Shaping a Minibinder Against a PemK/MazF Family Toxin

The binder covered a surface of strands, loops and the C-terminal helix on a type II toxin-antitoxin system PemK/MazF family toxin from Cyanophyceae. The starting design, an 85-residue minibinder, met this mix of hydrophobic and polar side chains with its third and fourth helices. All structures and binding effects here were model predictions, and experiments might show otherwise.

Target sequence: MKKEFCKWNILKKQLHDTHHNLATFKEREIWWCSIGLNVGHEQDGKNKLYNRPVLIIRKSNANLFWGVPLTTKTKSNKYYCQIQFKGKLQSAILSQLRLWDSKRLNNKIGQLHEKQFNTVRAALKQLL

Starting binder, the initial lead: MSSEFDPEEIMALIMSDGDPTSERFLAFEAAIKRFSKEELRRILKALFKRIFSSDDESDKVQLRMGLFYQPLFTRLEEMEAEDDS

The predicted pose of the binder on its target:
């Protein structure tokens, strides 16, 4: 199926132009995040906001954060870290760690328990 | 500057205040193809250390860390996949 890049571009421009309250996100939180439509095997956002759950790994400042997308697909390799969140098994896609602008954040879903968050951080460090 | 980046020069470039020219960035992308896995890991470990521990990096440095991180990690990922084949 063709990707609707033009529709994403319209939303992307709207996000860029929107003034946000930037003070409300924290580390370990999981948010719907408009990651948009991307290239090849990179993760795409879904729904009309082109979003996907993203785990905030590091809050760099009020504008910027490093995050990894989550997936319900199970893969057993070092680039995927399994977590349990709200009673569902999910995986953090470690290879897609990226720096994002907080304007992409839509809605907070919840917060990962500290023990599991530390497991994700350890798995990221083990990739290196 | 030589036609090849020294791995230690990569961190200095990422942390500098100046934006890289398109020519410098293309040279960086070419150079990382010649780095060893050990060199790539060393650079990425240094970058991760700053990501997790630094609270006061300017927006320019943060954005530059994001810009340079992806090609470095992608190259390491490629080399590891080649070893598995």
């Amino acid at each position: 199926m063709k990707k609707e890049f033009c529709k994403w571009n319209i939303l992307k421009k709207q996000l860029h132009d929107t003034h946000h309250n930037l003070a409300t996100f924290k580390e370990r939180e999981i948010w719907w995040c408009s990651i948009g439509l991307n290239v090849g095997h990179e993760q795409d956002g879904k729904n009309k906001l082109y979003n996907r759950p993203v785990l905030i790994i590091r809050k760099s400042n009020a504008n910027l954060f490093w995050g990894v997308p989550l997936t319900t697909k199970t893969k057993s390799n070092k680039y995927y870290c399994q977590i349990q969140f709200k009673g569902k098994l999910q995986s953090a896609i470690l290879s897609q760690l990226r720096l994002w602008d907080s304007k992409r954040l839509n809605n907070k879903i919840g917060q990962l328990h500290e023990k599991q968050f530390n497991t994700v951080r350890a798995a990221l460090k083990q990739l290196l | 500057m030589s036609s090849e980046f020294d791995p230690e020069e990569i961190m200095a470039l990422i942390m500098s205040d100046g934006d890289p020219t398109s020519e410098r960035f293309l040279a960086f992308e070419a150079a990382i193809k010649r780095f060893s896995k050990e060199e790539l890991r060393r650079i990425l470990k240094a970058l991760f250390k700053r990501i997790f521990s630094s609270d006061d990096e300017s927006d320019k440095v943060q954005l530059r860390m994001g810009l340079f991180y992806q090609p470095l990690f992608t190259r390491l990922e490629e080399m590891e996949a080649e070893d598995d084949s």

1. Per the model, mutating binder Phe48 to Leu, Leu63 to Arg and Tyr69 to Phe probably boosted affinity. Leu48 kept target Leu124 and Leu128 and exchanged Leu97 for Lys125. Phe69 held target Trp66 and Leu97 without a hydroxyl, which may have suited these nonpolar partners, while Arg63 gave up target Leu64. No single mutation could be credited, and the trio became the current lead.

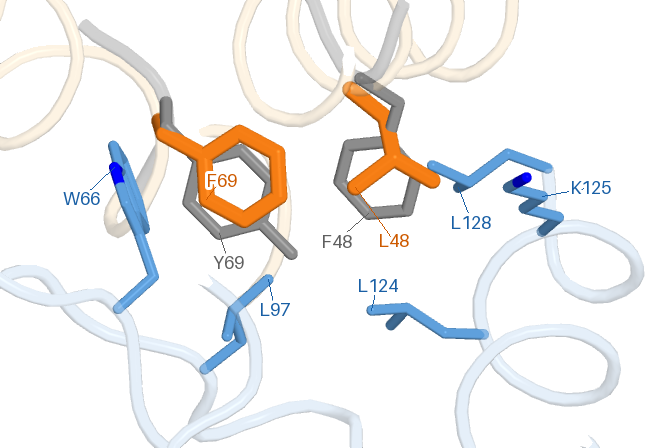
Phe48 to Leu and Tyr69 to Phe near target Trp66, Leu97, Leu124 and Leu128, with old side chains gray, new ones orange and target residues blue. In every panel, a dashed line is a polar contact in that particular model; a bond that most other predictions lack is treated as absent in the text.

2. As a result of Arg41 to Met, Asp59 to Gln and Leu76 to Ile, predicted affinity fell sharply. Met41 kept target Leu128 and removed a positive charge near Lys78, and position 76 remained marginal. Gln59 lost the hydrogen bond to target Asn61, a possible cause. The lead stood.

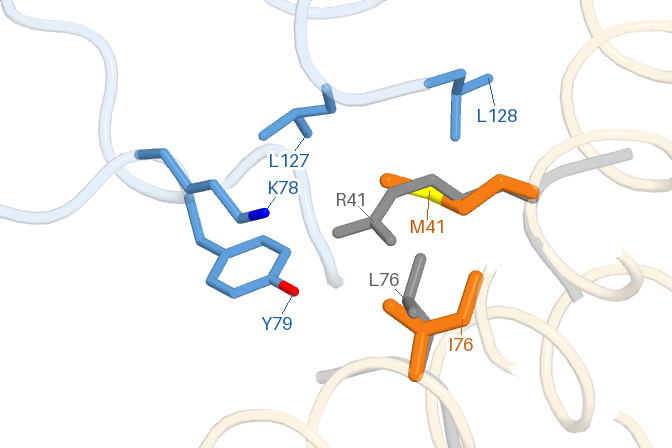
Arg41 to Met and Leu76 to Ile near target Lys78, Tyr79 and Leu128.

3. With Glu77 changed to Leu, modelled binding was about the same as for the current lead, which was retained. Leucine still lay against target Tyr79 and Ser95 but could not hydrogen-bond to the serine, suggesting that this bond was dispensable.

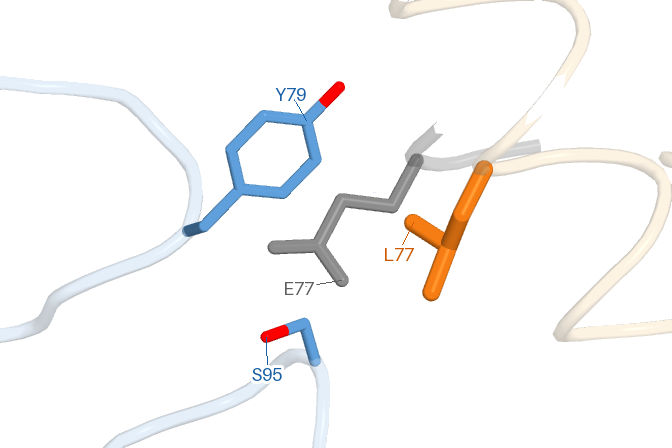
Glu77 to Leu beside target Tyr79 and Ser95.

4. In the model, Leu44 to Lys, Phe52 to Leu and Asp59 to Leu greatly lowered affinity, and the mutant was discarded. It had no reliable placement, so its contacts could not be read. A charge facing hydrophobic target Leu128, or the removal of binder Asp59's bond to target Asn61, might have been responsible.

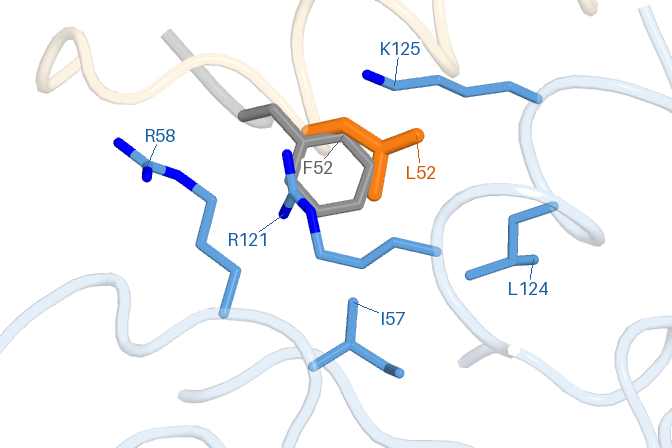
Phe52 to Leu near target Ile57, Arg121, Leu124 and Lys125.

5. After Leu44, Leu48 and Ser53 were each changed to Ala, computed affinity dropped steeply. Ala44 only grazed target Leu128, and Ala48 no longer reached Leu124, Lys125 or Leu128. A new backbone hydrogen bond from Ala53 to target Arg58 apparently could not offset the lost hydrophobic surface. The lead was unchanged.

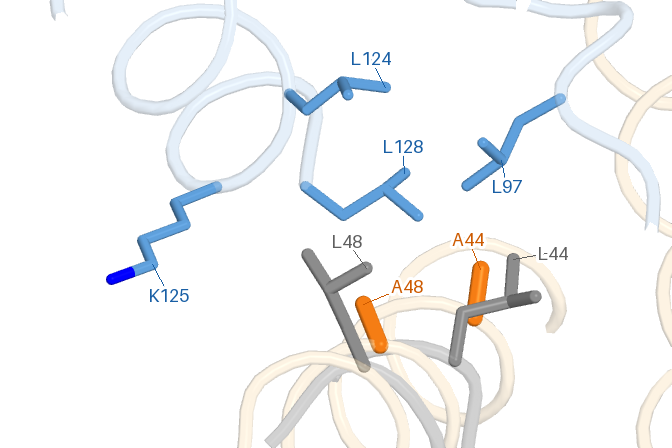
Leu48 to Ala and Leu44 to Ala near target Leu124, Lys125 and Leu128.

6. With Leu44 to Met, Gln62 to Val and Gln70 to Trp in place, predicted binding was weaker than for the current lead, which stayed. Met44 preserved the contact with target Leu128. Val62 reached target Leu99 but lost the hydrogen bond to Ser60, and Trp70 left target Arg98 for Glu42. Either loss could have mattered.

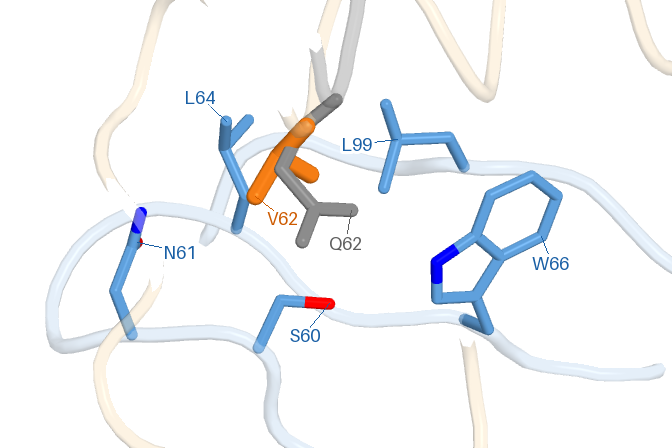
Gln62 to Val near target Ser60, Leu64 and Leu99.

7. The model indicated that Leu48 to Glu, Gln62 to Met and Met65 to Ser cut affinity severely, and none was kept. The complex could not be modelled with confidence. A carboxylate would likely be costly beside target Leu124 and Leu128, although the other mutations also removed groups that had engaged target Ser60 and Trp66.

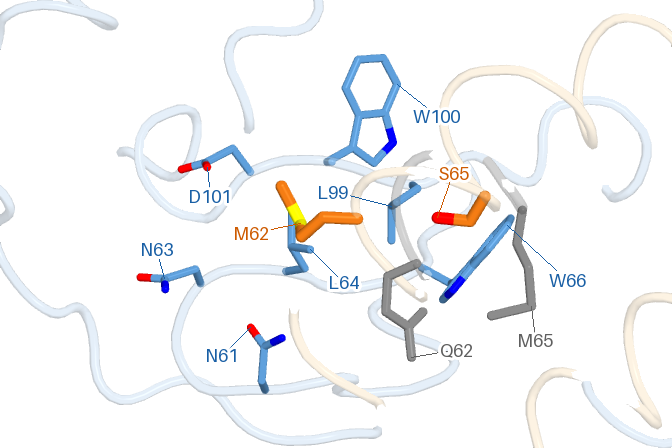
Gln62 to Met and Met65 to Ser, laid onto the earlier design's pose, near target Asn61, Leu64, Trp66 and Leu99.

8. As a result of Gly66 to Ser, predicted affinity increased. The glycine had scarcely reached target Trp66 and Leu99, whereas serine rested against both and hydrogen-bonded to the Leu99 backbone. A small polar side chain seemed to fill unused space, despite a few contacts lost elsewhere. This mutant became the current lead.

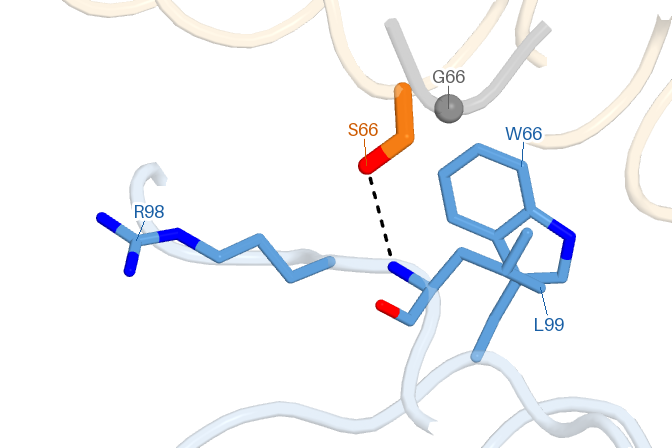
Gly66 to Ser beside target Trp66, Arg98 and Leu99.

9. With Gln62 to Asp, Glu77 to Ile and Glu80 to Ala, modelled binding was far weaker, so the lead stood. Asp62 kept the hydrogen bond to target Ser60 but not that to Trp66, and Ile77 lost the one to target Ser95. Ala80 gave up a salt bridge to target Lys78 and a hydrogen bond to Tyr79. Since Leu77 had been tolerated, positions 62 and 80 were the likelier causes.

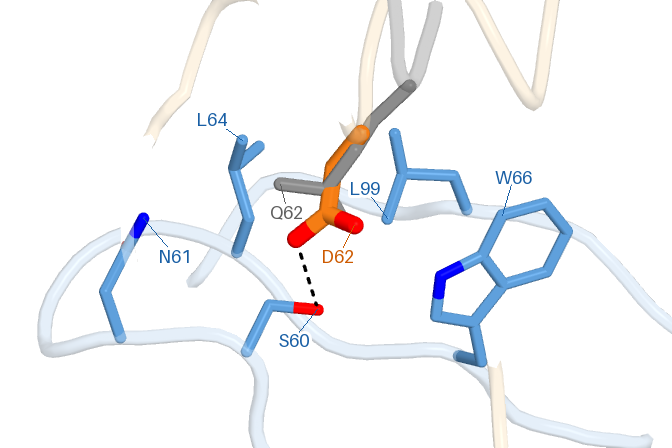
Gln62 to Asp near target Ser60, Trp66 and Leu99.

10. Per the model, Asp55 to Glu, Phe69 to Tyr and Glu80 to Pro greatly reduced affinity, and all were dropped. Glu55 lost the salt bridge to target Arg58, while Tyr69 still met target Leu97. Pro80 made no lasting contact with target Lys78 or Tyr79, and proline may also have disturbed the helix.

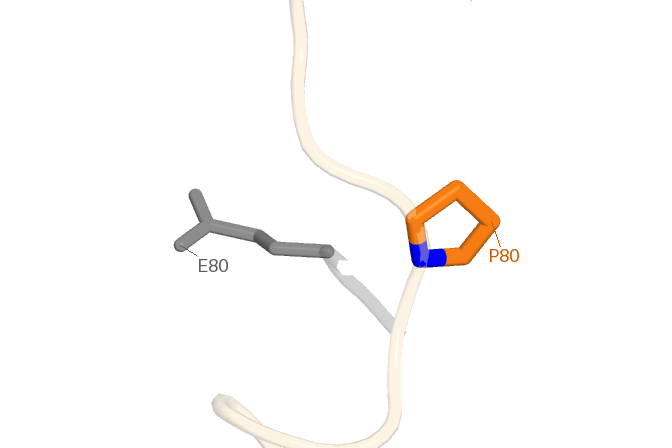
Glu80 to Pro, with the old binder laid onto the new pose and no target residue close enough to draw.

11. Following Arg41 to Lys, Glu57 to Phe and Phe73 to Met, computed affinity rose, and this mutant became the current lead. The contacts did not explain the gain. Lys41 stayed near the like charge of target Lys78 and lost Leu127 and Leu128, and loop position 57 made no steady contact before or after. Met73 kept only target Ser95 and Leu127 from the phenylalanine's wider reach.

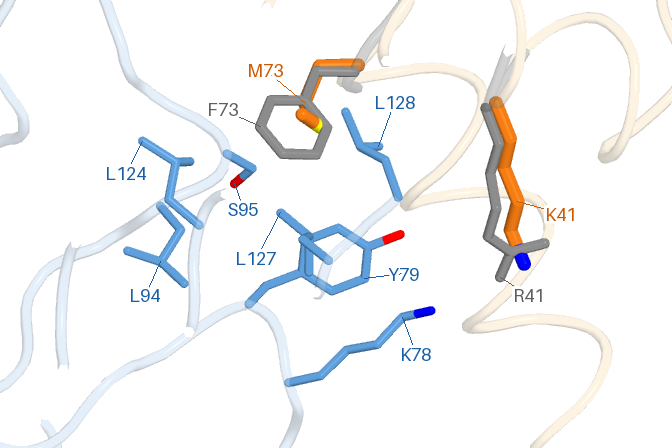
Phe73 to Met and Arg41 to Lys near target Lys78, Tyr79, Ser95, Leu127 and Leu128.

12. With Ile51 to Ala, Phe52 to Tyr and Gln70 to Arg in place, predicted binding was much weaker, and the lead was kept. Ala51 still touched target Trp66, but Tyr52 lost target Arg121, Leu124 and Lys125. Arg70 gained a salt bridge to target Glu42 while trading a hydrogen bond with Arg98 for probable charge repulsion.

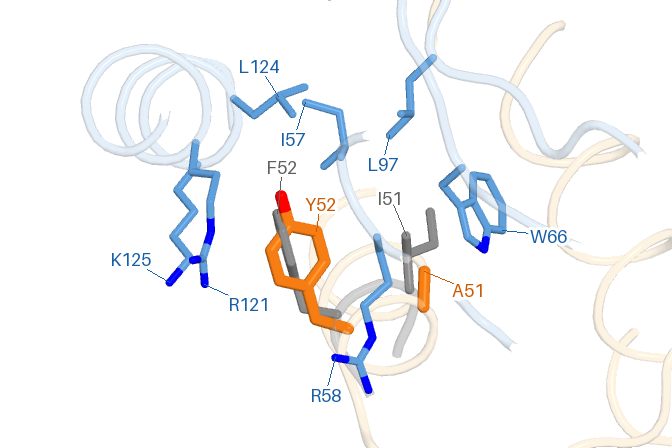
Phe52 to Tyr and Ile51 to Ala near target Ile57, Trp66, Arg121 and Leu124.

13. According to the model, Ile51 to Arg, Asp55 to Asn and Glu77 to Arg probably lowered affinity, so none was adopted. Positions 55 and 77 kept their contacts. Arg51 made a backbone hydrogen bond to target Arg58 but placed two positive charges together, and binder Leu48 lost target Leu124, Lys125 and Leu128. Both effects plausibly contributed.

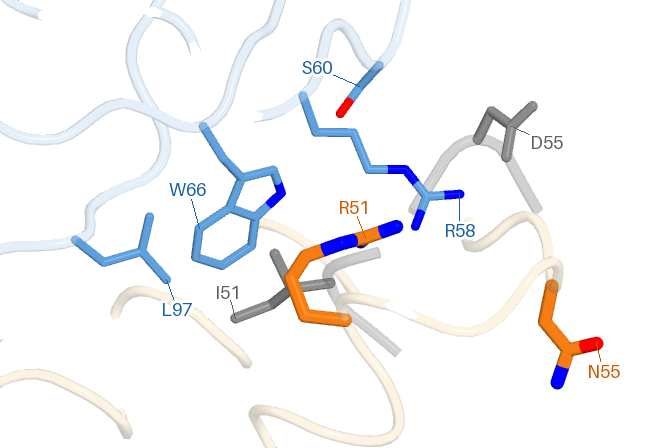
Ile51 to Arg and Asp55 to Asn near target Arg58 and Trp66.

14. After Phe52 to Leu, Gln70 to Thr and Glu77 to Lys, predicted affinity held, and the lead stayed. Leu52 lost target Ile57 but kept Arg121, Leu124 and Lys125. Thr70 gave up the hydrogen bond to target Arg98, while Lys77 retained target Tyr79 and Ser95 despite its reversed charge.

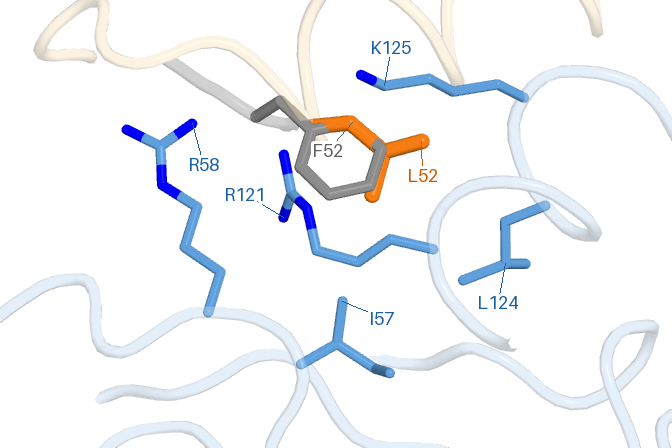
Phe52 to Leu, one of this mutant's mutations, near target Ile57, Arg121, Leu124 and Lys125.

15. With Phe52 to Leu alone, modelled binding was about the same as for the current lead, which again remained. Leucine covered the same stretch of target helix and added a backbone hydrogen bond to Arg121. An aromatic ring therefore seemed unnecessary, and the loss in mutant 4 more likely involved positions 44 or 59.

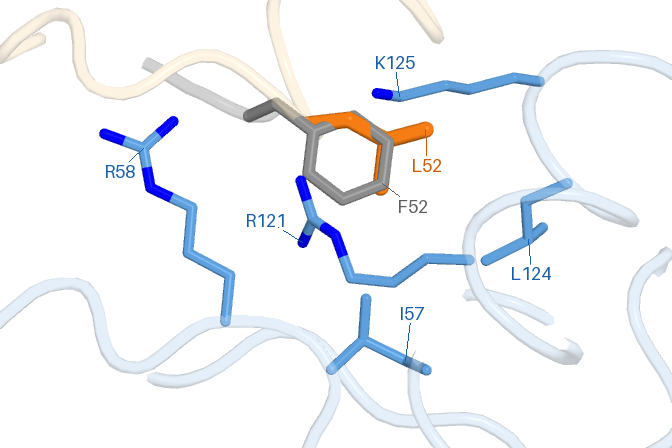
Phe52 to Leu by itself near target Ile57, Arg121, Leu124 and Lys125.

16. Per the model, Ser53 to Arg, Asp59 to Leu and Gln62 to Arg lowered affinity substantially, and the mutant was set aside. Arg53 gained a backbone hydrogen bond to target Arg58. However, Leu59 lost the bond to target Asn61 and most contact with Leu64, and Arg62 bonded to target Ser60 but not Trp66. This polar patch appeared sensitive to side-chain fit.

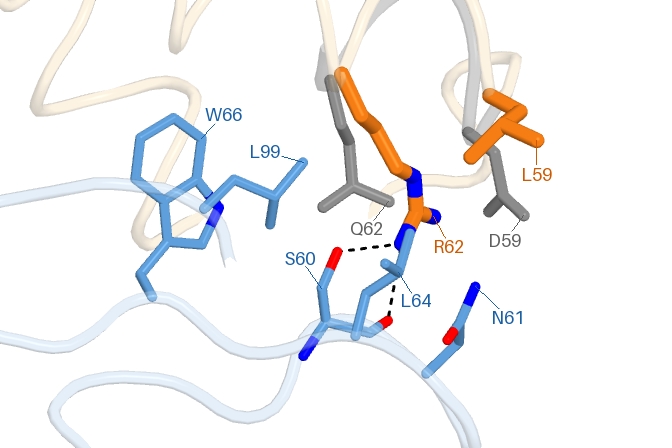
Gln62 to Arg and Asp59 to Leu near target Ser60, Asn61, Leu64 and Trp66.

17. As a result of Leu48 to Gln, Leu76 to Ile and Glu77 to Arg, computed affinity decreased greatly, leaving the lead in place. No dependable binding arrangement emerged. As in mutant 7, a polar residue at 48 facing the target's leucines was a reasonable suspect, though it was not isolated.

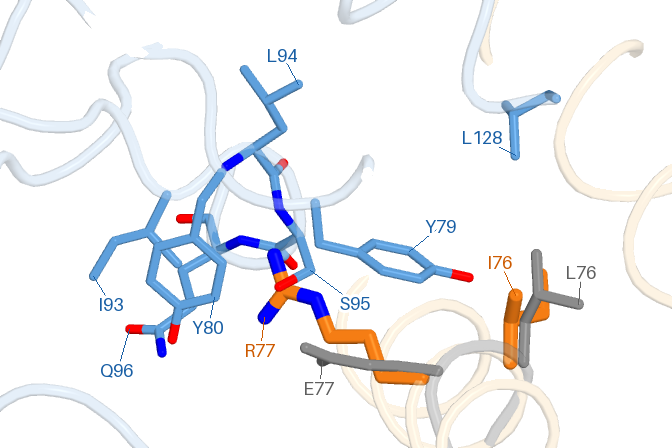
Glu77 to Arg and Leu76 to Ile, laid onto the earlier design's pose, near target Tyr79, Ser95 and Leu128.

18. With Phe69 changed to Asp, predicted binding was far weaker than for the current lead, and the mutation was rejected. The ring had rested on target Leu97, which the short, charged aspartate hardly reached. Binder Leu48 and Phe52 also lost contacts with the target helix, suggesting that the ring supported the wider interface.

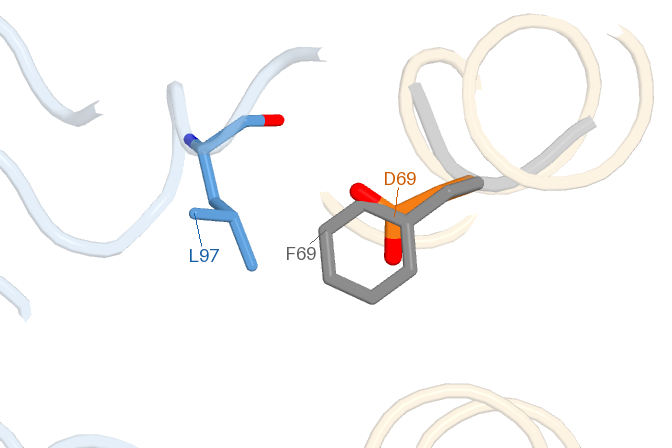
Phe69 to Asp beside target Leu97.

The best design overall was mutant 11, which also carried the mutations of mutants 1 and 8. It had a confidently modelled interface and was predicted to bind far better than the start.

Final binder sequence: MSSEFDPEEIMALIMSDGDPTSERFLAFEAAIKRFSKEELKRILKALLKRIFSSDDFSDKVQRRMSLFFQPLMTRLEEMEAEDDS

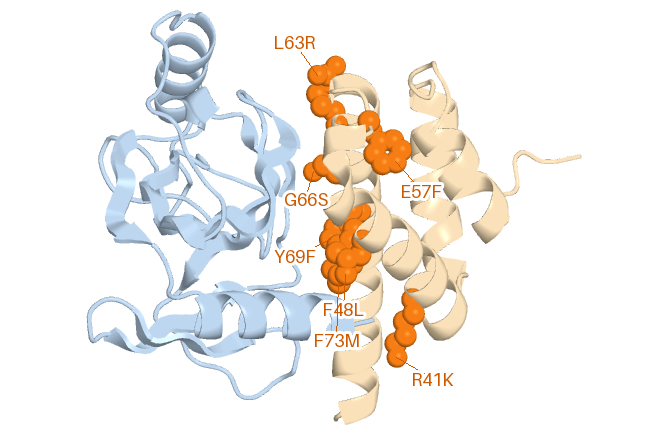
The final complex, with the target pale blue, the binder pale orange and side chains that differ from the start as orange spheres.

The predictions favored a hydrophobic center, with binder Leu44, Leu48 and either Phe or Leu at 52 against the patch around target Leu124 and Leu128, and Phe69 on target Leu97. They also favored a small hydrogen-bonding serine at 66, beside target Trp66 and Leu99. Around this center, the preferred designs kept binder Asp59 for target Asn61, Gln62 for target Ser60 and Trp66, and Glu80 for target Lys78 and Tyr79, although these were only changed alongside other positions. Binder position 77 tolerated varied chemistry.

The clearest thing to avoid was aspartate at 69. Grouped mutations also argued against small or polar residues at 44 and 48, proline at 80, and arginine at 51 or 70, where it faced the target's own arginines.